The target is the propanediol utilization protein PduM from Levilactobacillus.

Target sequence: MKLVIEVEPLVAQVLNKLKRREQQTYHCTYDRTAAAPSTQVFLDNATVTVANVSIELIHALYGMNVDNQWVAWVLQGIDYQVDFQFTINELAINFIPRSMLLDWPLLFVTPQSQPIKAVYPRLISRSVLAALPDKTIVVVTPQQRLTDEASTVRAVKQMKLQMRTDEECIWQK

Starting binder sequence: SLENFSDEDDLKEFEKLAKAIEEKAKKIRKKNASDVDDYLPLLLAVKKLVTLAEKNGIKVSVEFEKNPKKKGRKLLIIEID

Co-folded model of the target and the binder:
Amino acid sequence: MKLVIEVEPLVAQVLNKLKRREQQTYHCTYDRTAAAPSTQVFLDNATVTVANVSIELIHALYGMNVDNQWVAWVLQGIDYQVDFQFTINELAINFIPRSMLLDWPLLFVTPQSQPIKAVYPRLISRSVLAALPDKTIVVVTPQQRLTDEASTVRAVKQMKLQMRTDEECIWQK
Amino acid sequence: SLENFSDEDDLKEFEKLAKAIEEKAKKIRKKNASDVDDYLPLLLAVKKLVTLAEKNGIKVSVEFEKNPKKKGRKLLIIEID
Repeated sequence: MKLVIEVEPLVAQVLNKLKRREQQTYHCTYDRTAAAPSTQVFLDNATVTVANVSIELIHALYGMNVDNQWVAWVLQGIDYQVDFQFTINELAINFIPRSMLLDWPLLFVTPQSQPIKAVYPRLISRSVLAALPDKTIVVVTPQQRLTDEASTVRAVKQMKLQMRTDEECIWQK
Repeated sequence: SLENFSDEDDLKEFEKLAKAIEEKAKKIRKKNASDVDDYLPLLLAVKKLVTLAEKNGIKVSVEFEKNPKKKGRKLLIIEID
């Protein structure tokens, strides 16, 4: 397959904007009563942090409810290759669908900037945990367990295990 | 070759990206666009397509070449083996 696009005189300008964009972060706070920010944000910034993300927004996003203007905004940002960081309350961690933690191009963090991650293997090796940042909150299911070596890595890296009661999502109630 | 994708979900995503790139390119040509912001989404989509292909061991080349028909103009060429 071959695609040909005429781009002069824009080549240098577009590449320069891409380079500048990679170094830019836009910060906003979720407010369900406010309009979502301009989509120009996604052209100017490669990274977007959204503070005060609620369970309500996560549920609407997981359901792809594009009538919610913040959901539509996030999905468009993903289409523009934006790296989203969502700050959520530590008490809400178990309400994040497990597939969102595993597969979605979103980073969830606590207000203390602790990453929130899930992992695929049922038997969690040391290499799996070594690949994660220090102080990560690792969300695990009852079917998952750590090797002895992984338990040592967890302690050294000051990671927390957050046990879930459901494997995928607790919204069904 | 696209049939060499090891992950069927990645193949579906690749095909979706290729269509989106072609559609964005058509809009740029139809609009006769000269704004950096019109081209940026296209190049971001190309970057994602290259990343996905490389993840699956598919070689993609992206090059800028002189337009042989229009002096001083460049062509963005995307080739997938």

All structures and binding effects described here are computed, and none is measured.

Leucine in place of the binder's Ala18, with tyrosine in place of Phe64, renders it neither more nor less potent in predicted binding. The starting design cannot be placed reliably on the target. In the mutant, Leu18 touches target Met1, while Tyr64 lies against target Val7, Pro9 and Val11 and hydrogen-bonds to the backbone of Glu8 and Leu10. These contacts bring no clear gain, so the starting design remains the baseline.

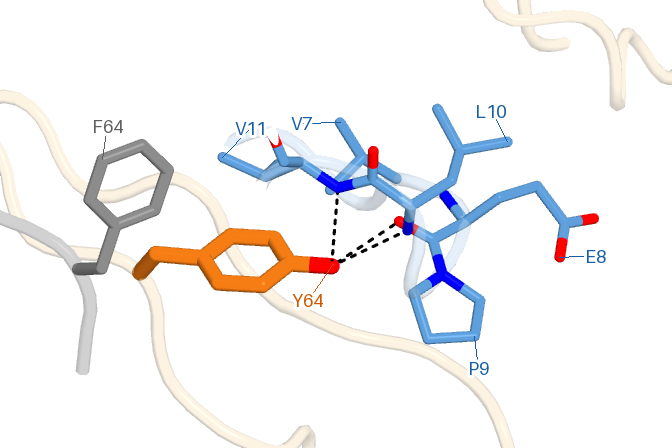
Tyrosine in place of Phe64 near target Val7 to Val11, with the old side chain gray, the new one orange and target residues blue. Throughout, dashed lines are the polar contacts of just the one model drawn; the description keeps to bonds found in a majority of the models.

For asparagine in place of binder Asp37 and proline in place of Glu79, the predicted change in binding is a decrease. The mutant has no dependable placement, so contacts cannot explain this, although proline lacks an amide hydrogen and may disturb the binder's second strand. Neither edit is kept.

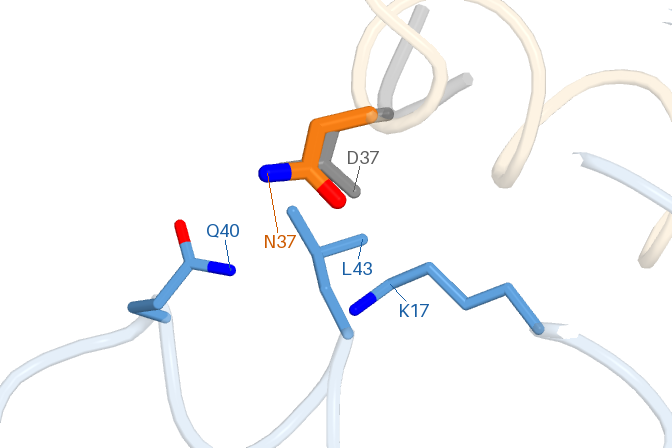
Asparagine in place of Asp37, with target Lys17, Gln40 and Leu43.

According to the prediction, leucine in place of binder Asp37 and glutamate in place of Leu44 make the binder worse at holding the target. The edits remove one charge from the second helix and add another, but the binding geometry is too uncertain to reveal a cause. The baseline stands.

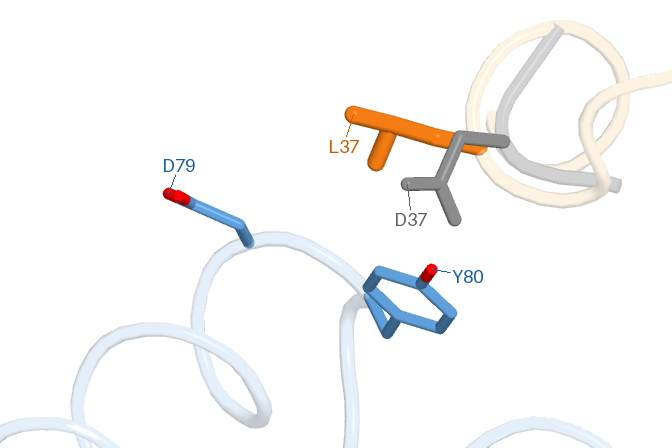
Leucine in place of Asp37 near target Asp79 and Tyr80, with the old binder laid onto the new pose.

Arginine in place of binder Leu76, with threonine in place of Ile77, seems inconsequential for predicted binding. Making the second strand more polar leaves the placement unresolved, and the edits are dropped.

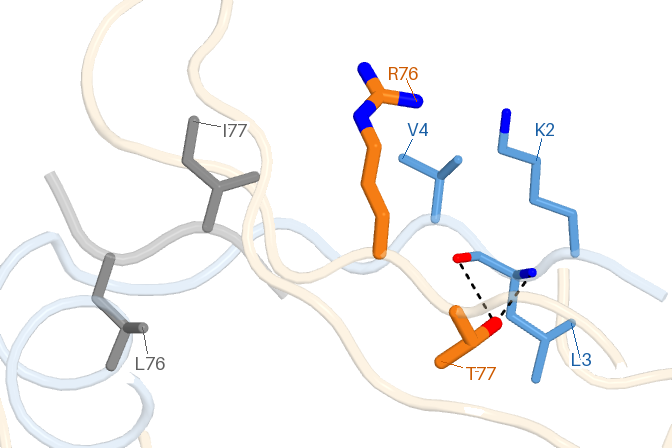
Arginine and threonine in place of Leu76 and Ile77 near target Lys2, Leu3 and Val4, with the old binder laid onto the new pose.

Carrying phenylalanine in place of its Leu43, the binder is improved in predicted binding. It now takes up a defined position, with the ring on its second helix resting against target Val11, Val14, Leu15 and Leu18. The broader side chain probably covers this hydrophobic helix face better than leucine does. This mutant becomes the baseline.

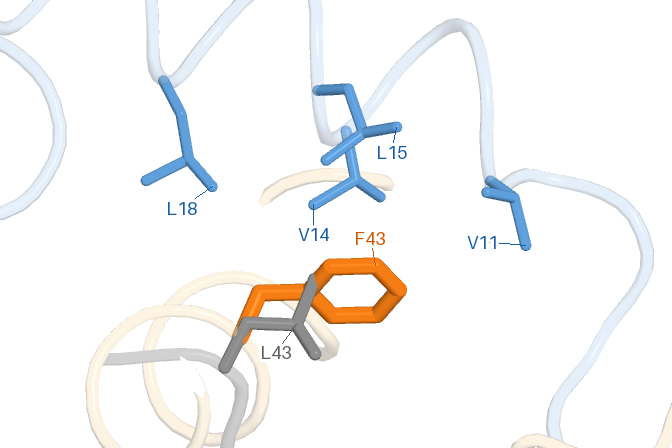
Phenylalanine in place of Leu43, with target Val11, Val14, Leu15 and Leu18.

In this model, lysine in place of binder Arg73 and aspartate in place of Lys74 appear to leave it better at binding. Lys73 retains arginine's contact with target Glu6 and its salt bridge to Glu8, and now also packs against Glu8. Asp74 preserves the backbone hydrogen bond to target Val7 and adds contact with Pro9. Elsewhere, binder Leu44 reaches target Tyr80, while binder Phe64 leaves target Val7. A closer fit to the target's acidic loop may explain the gain, though neither edit is isolated. Both are kept.

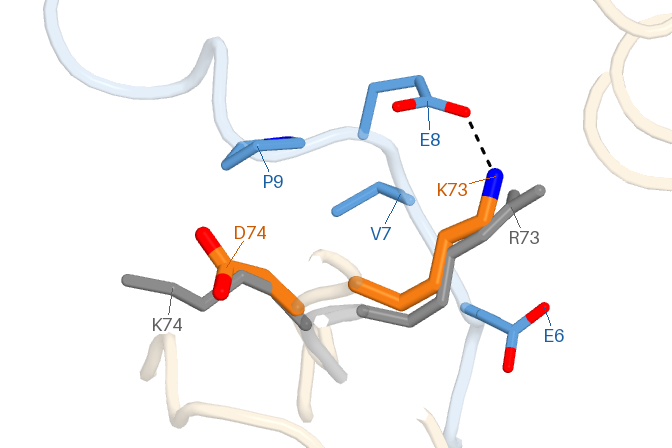
Lysine and aspartate in place of Arg73 and Lys74, with target Glu6, Val7, Glu8 and Pro9.

Phenylalanine in place of binder Leu40, with arginine in place of Lys70, renders the binder less potent in the prediction. Arg70 keeps lysine's salt bridge to target Glu6. Phe40 adds target Val14 and Arg21 to leucine's partners, Lys17, Leu18 and Leu43. However, binder Asp37 loses its hydrogen bond to target Gln40, and binder Pro41 separates from target Leu43, suggesting that the ring displaces its neighbors. The mutant is discarded.

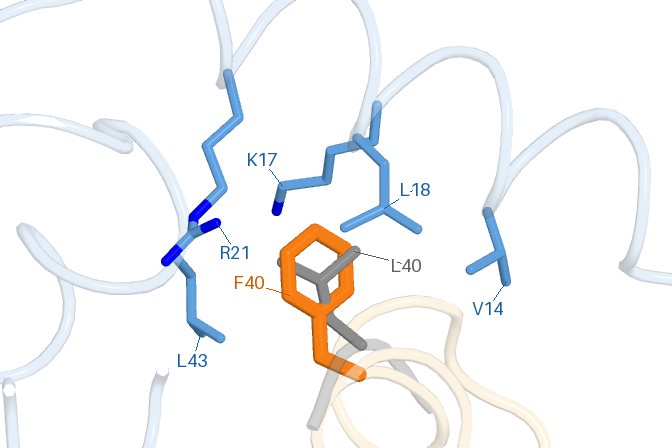
Phenylalanine in place of Leu40, with target Val14, Lys17, Leu18, Arg21 and Leu43.

For threonine in place of binder Ser34, the computed change in binding is negligible. This loop serine only grazes target Glu8 and Leu10. Threonine, with its extra methyl group, rests on Glu8, and binder Leu42 gains contact with target Ile5, but these additions apparently matter little. Serine stays.

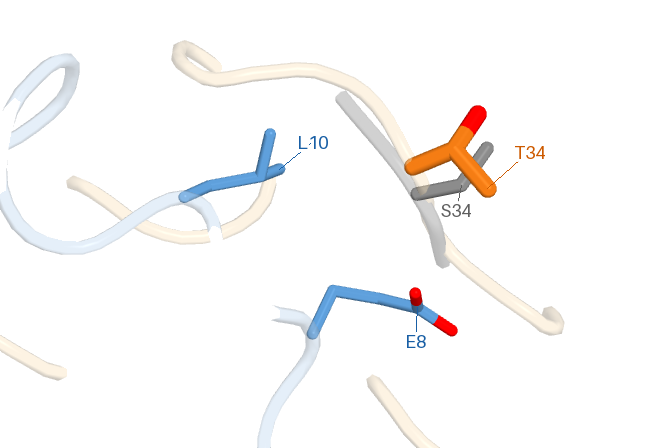
Threonine in place of Ser34, with target Glu8 and Leu10.

According to the prediction, alanine in place of binder Pro41 and methionine in place of Leu75 make the binder far worse at holding the target. In the baseline, Pro41 sits against target Leu43 and Tyr80, and Leu75 against target Val4 and Glu6. The mutant can no longer be positioned reliably. Either the smaller alanine or the more flexible methionine could be responsible, and both are rejected.

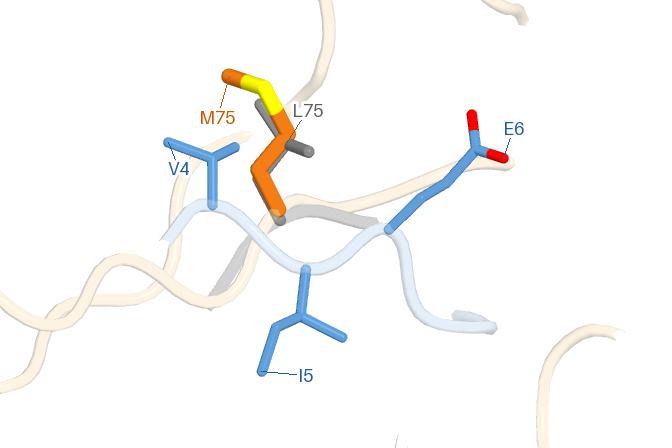
Methionine in place of Leu75, with target Val4, Ile5 and Glu6.

Histidine in place of binder Asn67 seems to make no difference to predicted binding. This loop position trades a hydrogen bond to target Glu6 for packing against the same residue, so that bond appears dispensable. The baseline is unchanged.

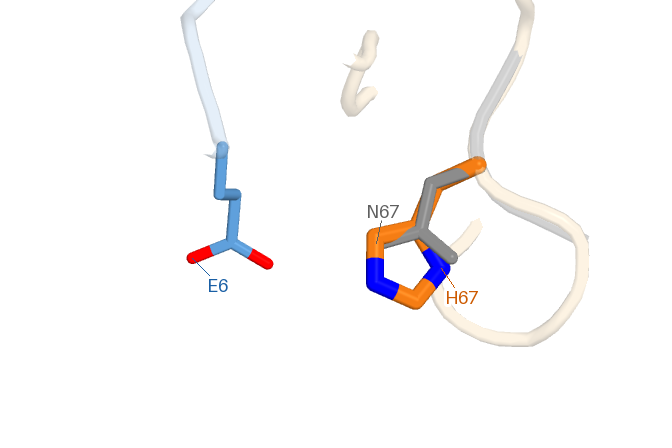
Histidine in place of Asn67, with target Glu6.

Carrying valine in place of its Ala18 and isoleucine in place of Leu40, the binder is improved in computed binding. Val18, on the first helix, reaches target Met1, where alanine makes no lasting contact. Ile40 keeps leucine's partners, target Lys17, Leu18 and Leu43, without the bulk of a ring. Binder Leu42 and Phe43 also pick up contacts with target Ile5 and Leu18, respectively. Snugger hydrophobic packing is a plausible cause, and the pair enters the baseline.

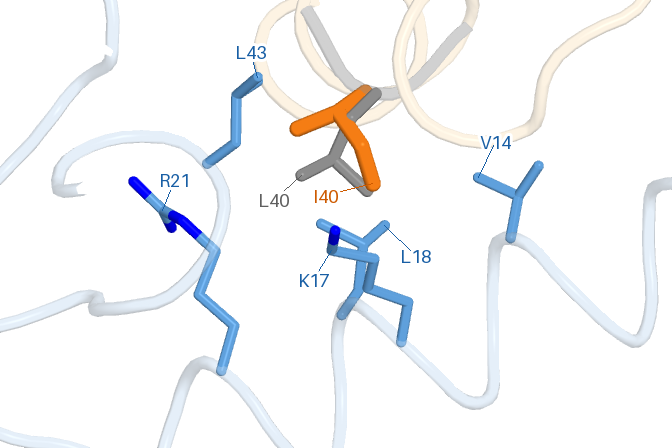
Isoleucine in place of Leu40, with target Val14, Lys17, Leu18, Arg21 and Leu43.

In this model, tryptophan in place of binder Ala25 and valine in place of Leu44 appear to leave it much worse at binding. Trp25 still touches target Ile5 and adds a hydrogen bond to the Glu6 backbone. Leu44 packs against target Leu18, Arg21 and Tyr80 and makes a backbone hydrogen bond with Gln81, whereas the shorter valine only touches Gln81. Binder Glu22 loses target Leu3, and binder Asp37 loses target Gln40. New contacts, including a salt bridge from binder Arg29 to target Glu6, do not compensate. Lost packing at position 44, crowding at 25, or both may shift the binder. Neither edit is retained.

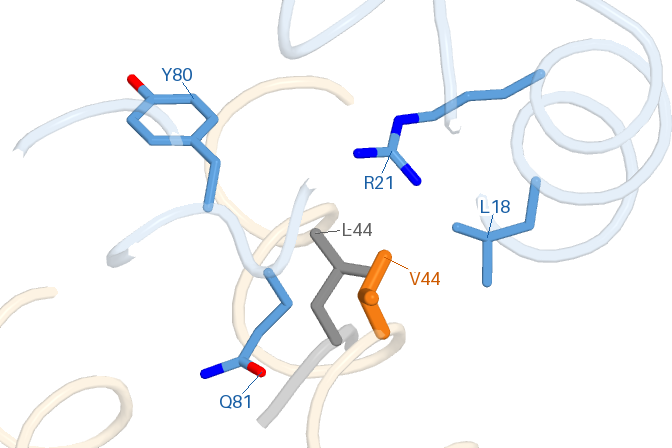
Valine in place of Leu44, with target Leu18, Arg21, Tyr80 and Gln81.

Valine in place of binder Phe64, with arginine in place of Lys70, renders the binder more potent in predicted binding. Val64, on the first strand, still touches target Val11, and Arg70 maintains the salt bridge to target Glu6, so the contacts do not explain the gain. Arg70's presence here does suggest that Phe40 is the liability in the earlier pairing. Both edits join the baseline.

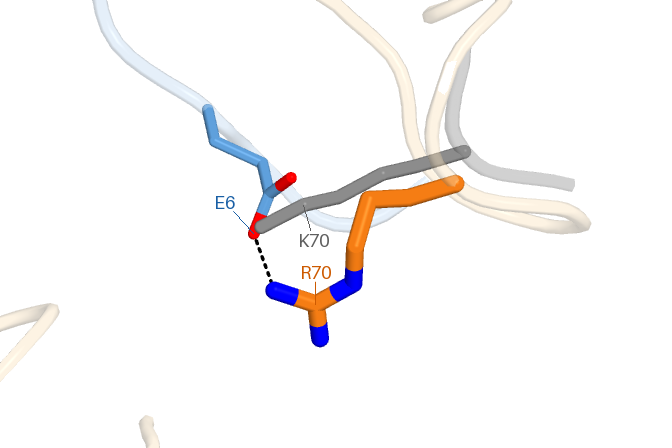
Arginine in place of Lys70, with target Glu6.

For tyrosine in place of binder Glu22 and alanine in place of Val50, predicted binding is essentially unchanged. Tyrosine lies on target Leu3 as glutamate does, and neither residue at position 50 steadily engages the target. Binder Leu76 merely moves its packing from target Ile5 to Val7. The edits are dropped.

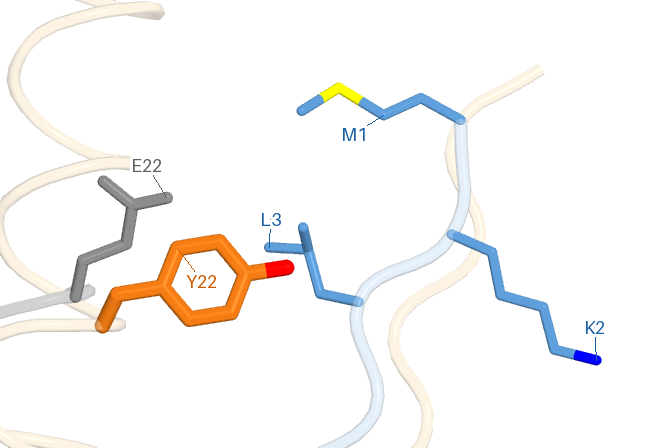
Tyrosine in place of Glu22, with target Met1, Lys2 and Leu3.

According to the prediction, isoleucine in place of binder Val62 and aspartate in place of Glu79 make the binder no better or worse at holding the target. Position 62 remains without a stable target contact. Asp79 rests on target Lys2, whereas glutamate only brushes Met1, and binder Leu76 loses its packing on target Ile5. These conservative edits are not adopted.

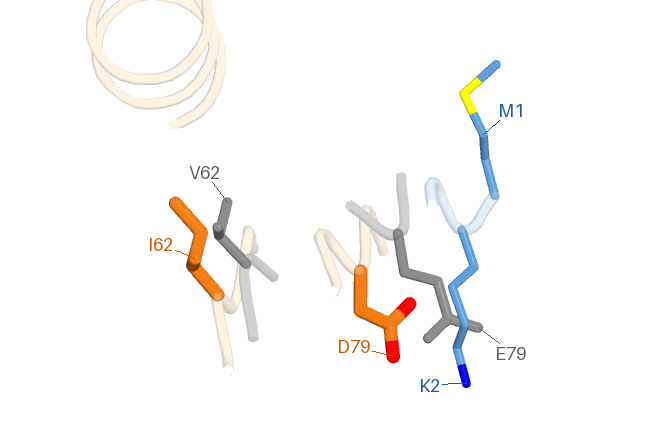
Isoleucine and aspartate in place of Val62 and Glu79, with target Met1 and Lys2.

The best design carries Val18, Ile40, Phe43, Val64, Arg70, Lys73 and Asp74. It has a confidently modelled interface and is predicted to bind far better than the start.

Final binder sequence: SLENFSDEDDLKEFEKLVKAIEEKAKKIRKKNASDVDDYIPLFLAVKKLVTLAEKNGIKVSVEVEKNPKRKGKDLLIIEID

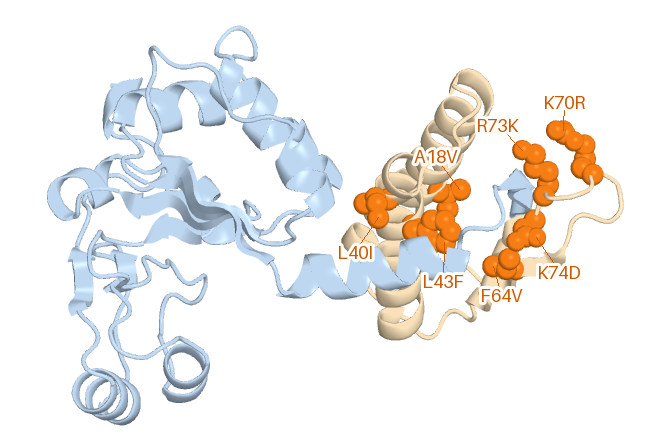
The final complex, with the target pale blue, the binder pale orange and side chains that differ from the start as orange spheres.

The predictions favor a binder that pairs with the target's N-terminal strand and covers the adjoining helices. Binder Asp74, Leu76, Ile78 and Ile80 make backbone hydrogen bonds to target Val7, Ile5, Leu3 and Met1, with nonpolar Val18, Leu75 and Ile77 packing along the same strand. The best-supported side chain is an aromatic ring at binder position 43, against target Val11, Val14 and Leu15. Around it, the preferred designs have a medium aliphatic residue at 40, proline at 41 and leucine at 44. Positive charges at binder 70 and 73 complement target Glu6 and Glu8, while binder Asp37 and Lys47 pair with target Lys17 and Glu22.

The edits to avoid are known only in pairs. In the binder, the predictions disfavor a ring at 40, tryptophan at 25 with a shortened 44, alanine at 41 with methionine at 75, and loss of Asp37 alongside either proline at 79 or a charge at 44.